The protein component of ribonuclease P from Bacillota presents a binder with a mixed chemical problem. At the site considered here, aromatic and aliphatic side chains on helices and strands lie beside loops rich in arginine and lysine. A nanobody must cover the nonpolar surface while accommodating the charges and hydroxyl groups around it. All structures were modelled, and whether a mutation strengthened, weakened or preserved binding was decided by computation rather than measurement.

The target sequence was: MTFIKGLRLNKEFAEVYNKGGSVVNRFLVLYYLPKDQEYTRVGFSVGKKFGNAVKRNRMKRILREICRLHMKQINKGFNCIIIARPRGAGENYQTIEKSFLKLADKARLLRKEMLDCEIPSDSGDPVLS

The starting nanobody sequence was: QVQLVESGGGLVQAGGSLRLSCAASGYTDDIAVMGWFRQAPGKEREGVAAMFILADITLYADSVKGRFTISRDKGKNTVYLQMDSLKPEDTATYYCAAEAITDDYRLEIHWGQGTQVTVSS

Residues are numbered sequentially along each chain, without an antibody numbering scheme. Mutations always refer to the binder, and each trial was compared with the baseline, the best design up to that point.

The first trial, A50->G, altered a CDR2 alanine that had no stable contact with the target. It scored below the starting design. Glycine made no contact either, and the binder's L59 lost touch with target F13. Removing the methyl group may have loosened the strand supporting the loop.

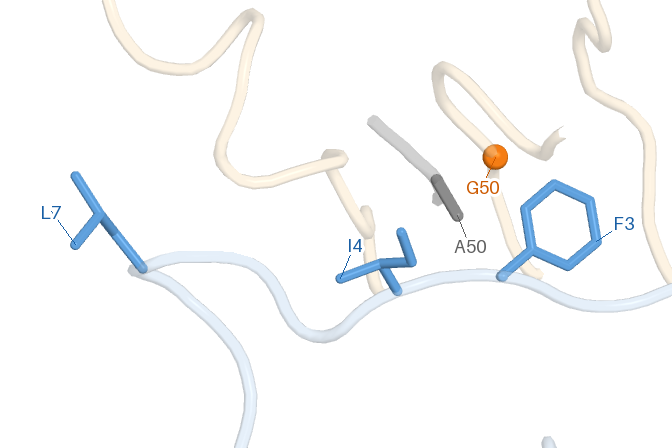
A50->G near target F3, I4 and L7, with the old side chain in gray, the new one in orange and target residues in blue. The close-ups each come from a single predicted structure, whose polar contacts are dashed; the discussion ignores those that don't recur across predictions.

In CDR3, L107->V shortened a leucine that rested against target V24 and Y31. This variant also fell below the baseline. Valine only grazed target S22 and V24, and although the binder's F52 and L59 gained contacts, these apparently did not compensate for the shorter reach.

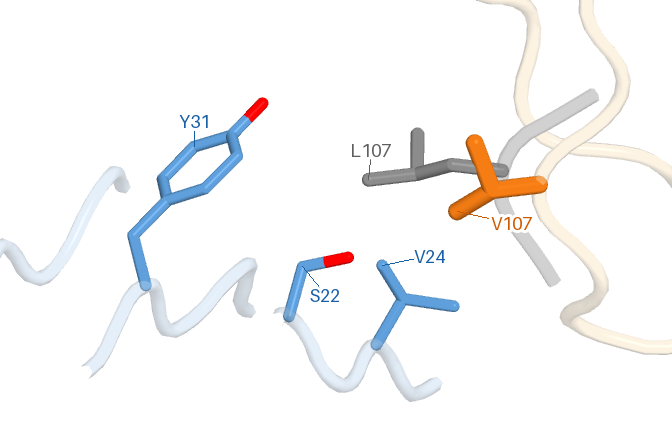
L107->V with target S22, V24 and Y31.

D30->G/A50->M combined the removal of a CDR1 aspartate, salt-bridged to target R85 and R87, with a longer side chain at the non-contacting position 50. The pair scored above the baseline and replaced it. M50 reached target Y17, while the binder's neighbouring D29 took over the bridges to both arginines. The backbone hydrogen bond that formed between binder Y105 and target K106 was also new. Added nonpolar packing with the charge pairing preserved could explain the gain, though neither mutation was tested alone.

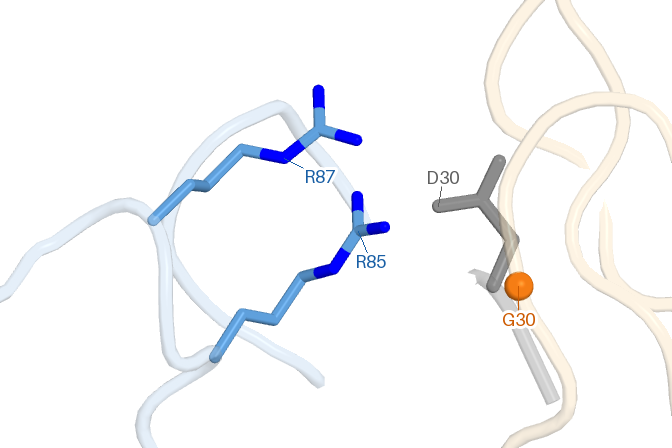
D30->G with target R85 and R87.

D103->E lengthened a CDR3 acid that had no steady partner on the target. The design scored about level with the baseline, which was retained. Glutamate found no partner either, as might be expected of a conservative change away from the interface.

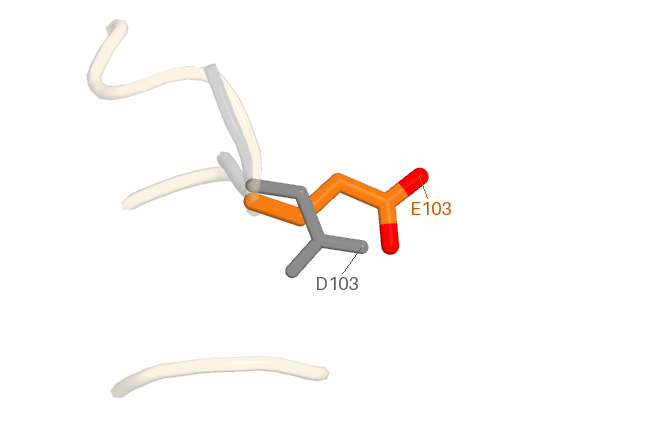
D103->E, with no target residue near enough to be drawn.

The next trial was L59->I/Y105->K. L59 in CDR2 touched target A14, while Y105 in CDR3 lay against target V24, N25 and R26, besides making its backbone bond. The result was below the baseline. In a shifted pose, I59 touched target F13 and A14, but K105 kept only the backbone bond. The binder's D29 lost its salt bridges, although its D104 gained one to target R85. Replacing a ring with a positive charge beside target R26 was plausibly unfavourable, but the isoleucine may have contributed.

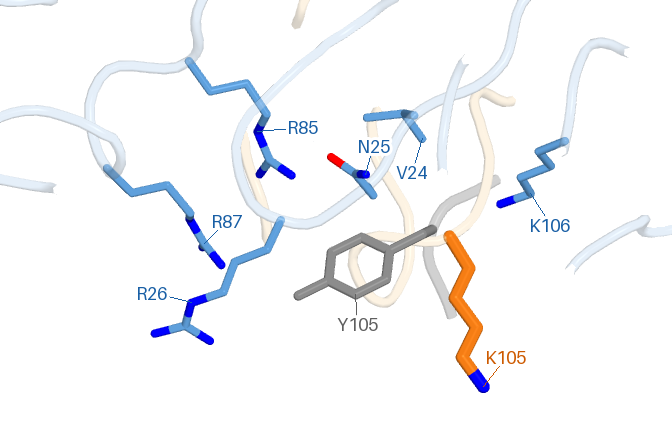
Y105->K with target V24, N25, R26, R85, R87 and K106.

F52->H placed a smaller, polar ring in CDR2, where phenylalanine had packed against target F13 and Y17. It scored above the baseline and was carried forward. The pose adjusted, and histidine kept both contacts, added target Y31 and I83, and formed a hydrogen bond to Y31. A ring able both to pack and to hydrogen-bond seemed well suited to this tyrosine-lined surface, even though binder L107 drew away from target V24.

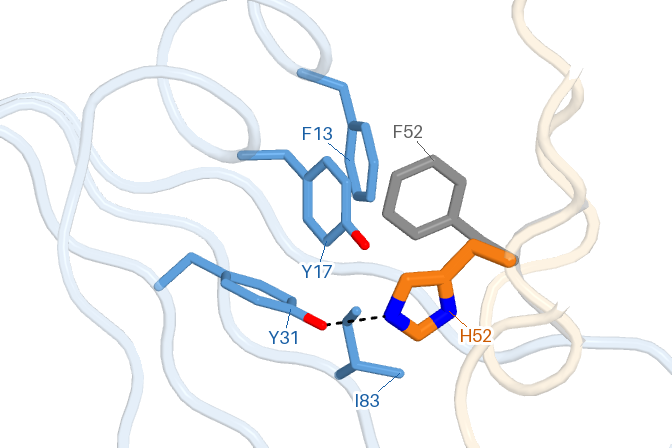
F52->H with target F13, Y17, Y31 and I83.

V33->L/L59->P changed a CDR1 valine touching target Y17 and the leucine touching target A14. This design fell far below the baseline. L33 still met Y17, but the pose moved and P59 lay against target N10 instead. Proline lacks a backbone NH and may have distorted the strand leaving CDR2, although its effect could not be separated from that of the bulkier residue at 33.

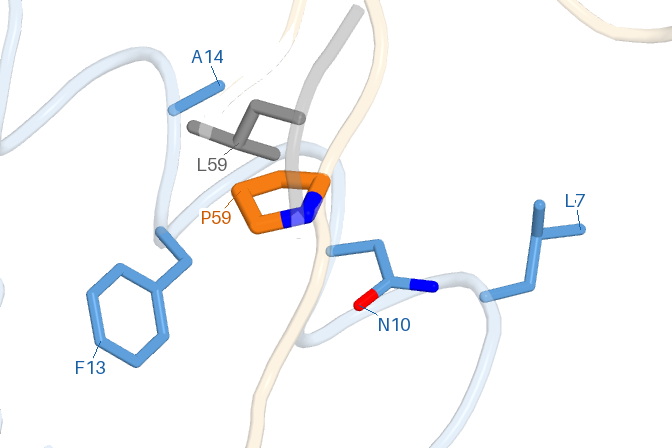
L59->P with target L7, N10, F13 and A14.

With L59->A/R106->S, the same leucine was trimmed, together with a CDR3 arginine that only brushed target V24. The variant scored below the baseline. S106 made no stable contact, and the binder shifted towards the target's N-terminus, with A59 against target L7 and L9 and other binder residues against target F3 and I4. These contacts appeared to be a poor exchange for the previous arrangement.

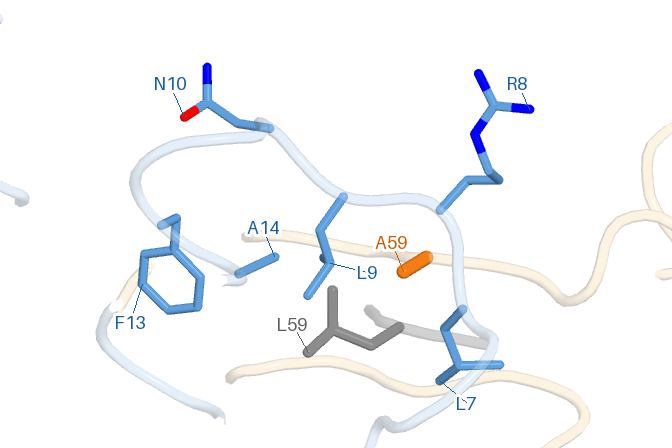
L59->A with target L7, R8, L9, N10, F13 and A14.

M50->A/H52->F restored the starting residues where methionine touched target Y17 and histidine engaged target F13, Y17, Y31 and I83. The double reversion landed far below the baseline. A50 touched nothing, and F52 kept much of the packing but could not hydrogen-bond to Y31. The binder's E99 switched its own hydrogen bond from Y17 to Y31. Weaker engagement of Y17 and the loss of the histidine bond probably both mattered.

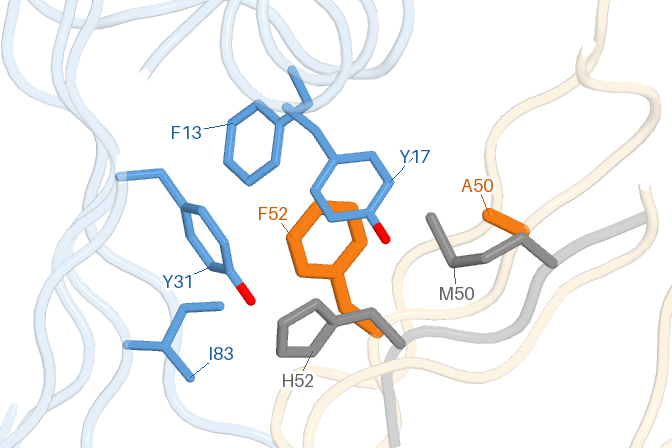
H52->F and M50->A with target F13, Y17, Y31 and I83.

The following trial was L54->F/I109->L. L54 in CDR2 touched target P86 and formed a backbone-to-backbone hydrogen bond with target G47, whereas I109 in CDR3 had no steady contact. Scoring above the baseline, this design took its place. F54 preserved those interactions and extended over target V29 and R85, while L109 stayed off the interface. The broad ring was the likelier source of the gain, though it was not tested alone. The gain came despite binder A55 losing its hydrogen bond to target S45 and binder D56 its packing against target K48.

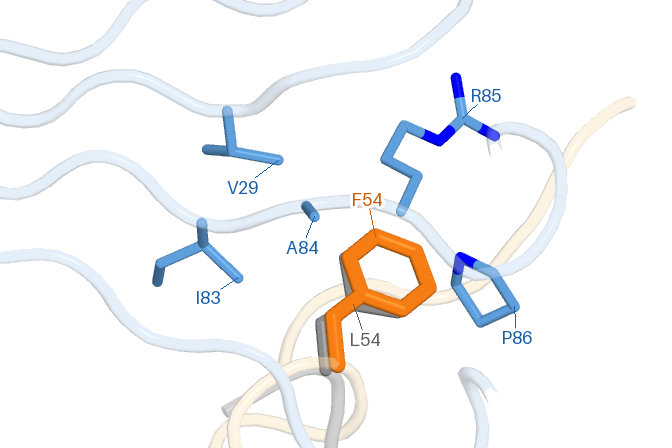
L54->F with target V29, I83, A84, R85 and P86.

A55->S added a hydroxyl to a CDR2 alanine that sat against target I83. This small change scored far below the baseline. Serine still touched I83, but the pose shifted: binder H52 left I83, and binder V33 and M50 left target Y17, which met binder H52 and I57 instead. An unpaired hydroxyl against a nonpolar side chain is costly to bury, and may have displaced the surrounding packing.

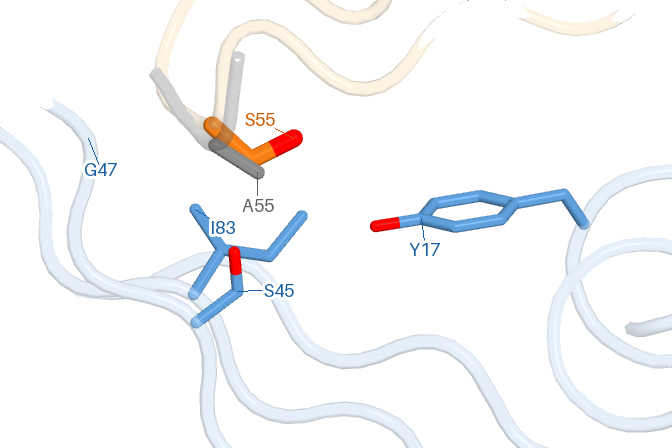
A55->S with target Y17, S45, G47 and I83.

D29->Y/F54->L replaced the aspartate bridging target R85 and R87 and the ring covering target V29, R85 and P86. The design finished far below the baseline. No reliable pose was obtained, so its contacts could not be read. Leucine at 54 had been compatible with a defined pose earlier, which cast suspicion on the loss of the acid or the bulk of tyrosine, without isolating either.

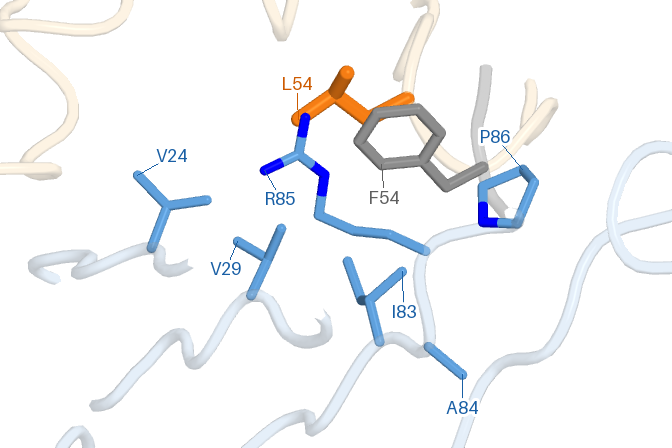
F54->L with target V24, V29, I83, A84, R85 and P86.

H52->F was then made alone, at a histidine that now packed against target F13, Y31 and I83 and hydrogen-bonded to Y31. It scored below the baseline. Phenylalanine touched target F13, Y17 and Y31, but lost I83 and the hydrogen bond. This confirmed the predicted preference for histidine in a second background. The drop was smaller than with the double reversion, suggesting a contribution from M50, although the baselines differed.

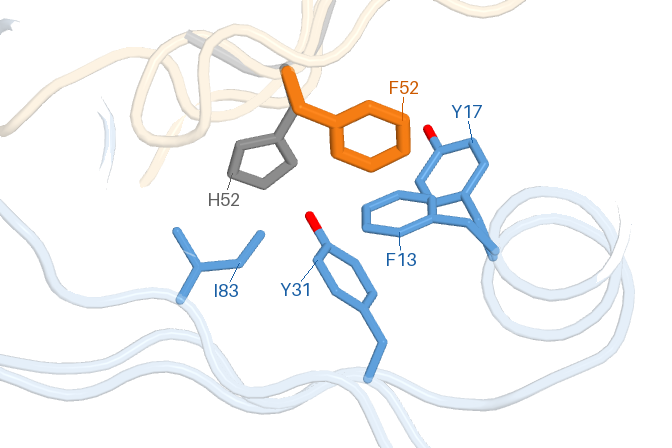
H52->F with target F13, Y17, Y31 and I83.

In T58->A/L59->P, the CDR2 threonine had no stable target contact, while the leucine now lay against target F13 and A14. The outcome was far below the baseline. Neither new residue held a contact, binder V33 and M50 left target Y17, and binder H52 lost its hydrogen bond to target Y31. Both designs containing P59 had now dropped sharply, consistent with a disturbed CDR2 backbone, though each carried another mutation.

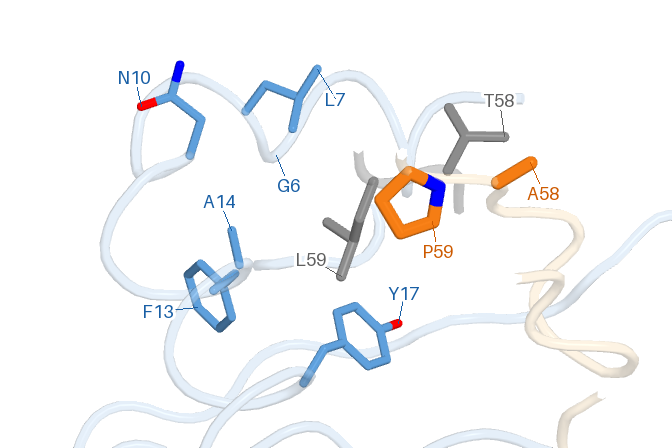
L59->P and T58->A with target G6, L7, N10, F13, A14 and Y17.

D29->N/F54->I neutralised the acid paired with target R85 and R87 and put a branched aliphatic residue in place of the ring over target V29, R85 and P86. This combination scored far below the baseline. N29 hydrogen-bonded to R85 but could form no salt bridge. I54 touched target I83 and R85, losing V29, P86 and the backbone bond to target G47. Losses at both positions probably outweighed the contacts regained by binder A55 and D56.

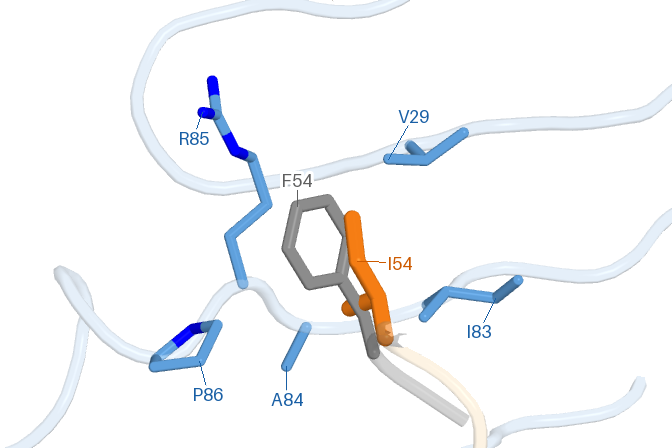
F54->I with target V29, I83, A84, R85 and P86.

Y105->F removed the hydroxyl from the tyrosine lying against target V24, N25 and R26. The variant scored about the same as the baseline and was not adopted. Phenylalanine reproduced the packing and the backbone bond to target K106, suggesting that the ring did the work and the hydroxyl was dispensable.

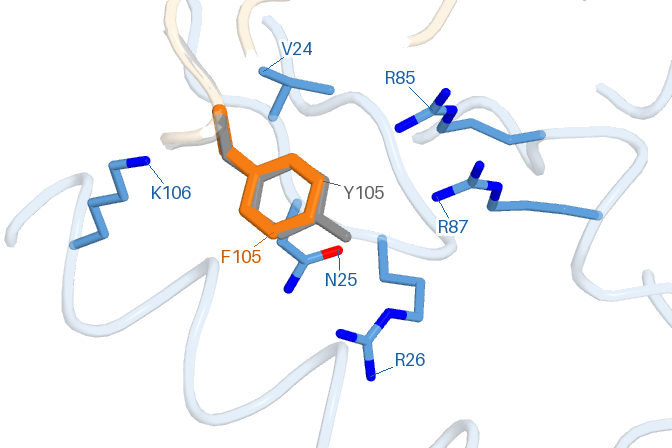
Y105->F with target V24, N25, R26, R85, R87 and K106.

F54->W/L107->D enlarged the ring over target V29, R85 and P86 and charged a leucine that by then only skimmed target S22 and V24. The pair came out far below the baseline. The model gave no dependable pose, leaving the cause unresolved. Tryptophan may have been too large, or aspartate poorly tolerated beside nonpolar surface.

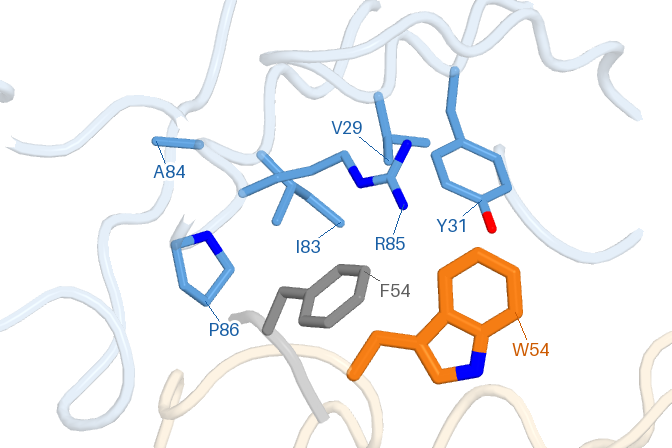
F54->W with target V29, Y31, I83, A84, R85 and P86.

The best design overall thus carried D30->G/A50->M/F52->H/L54->F/I109->L. It scored far above the starting nanobody, and its interface was predicted with confidence.

Its sequence was: QVQLVESGGGLVQAGGSLRLSCAASGYTDGIAVMGWFRQAPGKEREGVAMMHIFADITLYADSVKGRFTISRDKGKNTVYLQMDSLKPEDTATYYCAAEAITDDYRLELHWGQGTQVTVSS

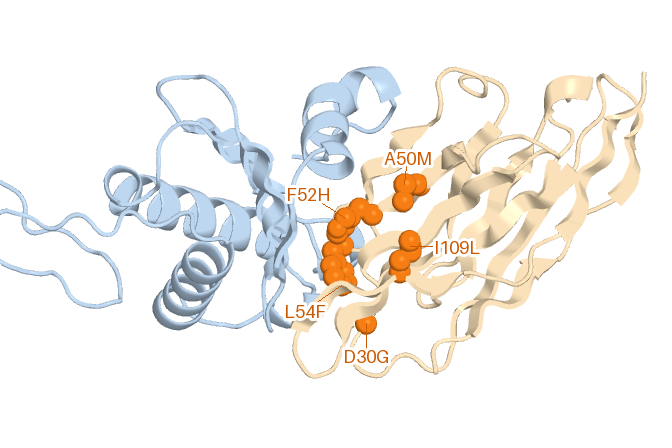
The final complex, with the target in pale blue, the binder in pale orange and side chains that differ from the start as orange spheres.

Taken together, the predictions favoured a largely nonpolar interface with precisely placed polar partners. Around target F13, Y17, Y31 and I83, the clearest preferences were for histidine at binder position 52, to pack and hydrogen-bond, and alanine over serine at 55. Binder V33 and M50 covered target Y17, to which binder E99 hydrogen-bonded, while binder I57 and L59 lay against the helix bearing target F13. On the basic side, the favoured designs placed an acid in CDR1, finally D29, against target R85 and R87. Phenylalanine at 54 covered target V29, R85 and P86, with the backbone of target G47 and K48 bonded to binder F54 and D56. In CDR3, I101 packed against target V24 and R85, and either tyrosine or phenylalanine served at 105.

The predictions disfavoured glycine at 50, a hydroxyl at 55 and shortening the leucine at 107. With less certainty, because the mutations came in pairs, they also argued against removing the acid at 29, replacing the leucine at 59 (especially with proline), exchanging phenylalanine at 54 for an aliphatic or larger side chain, and introducing lysine at 105 or aspartate at 107.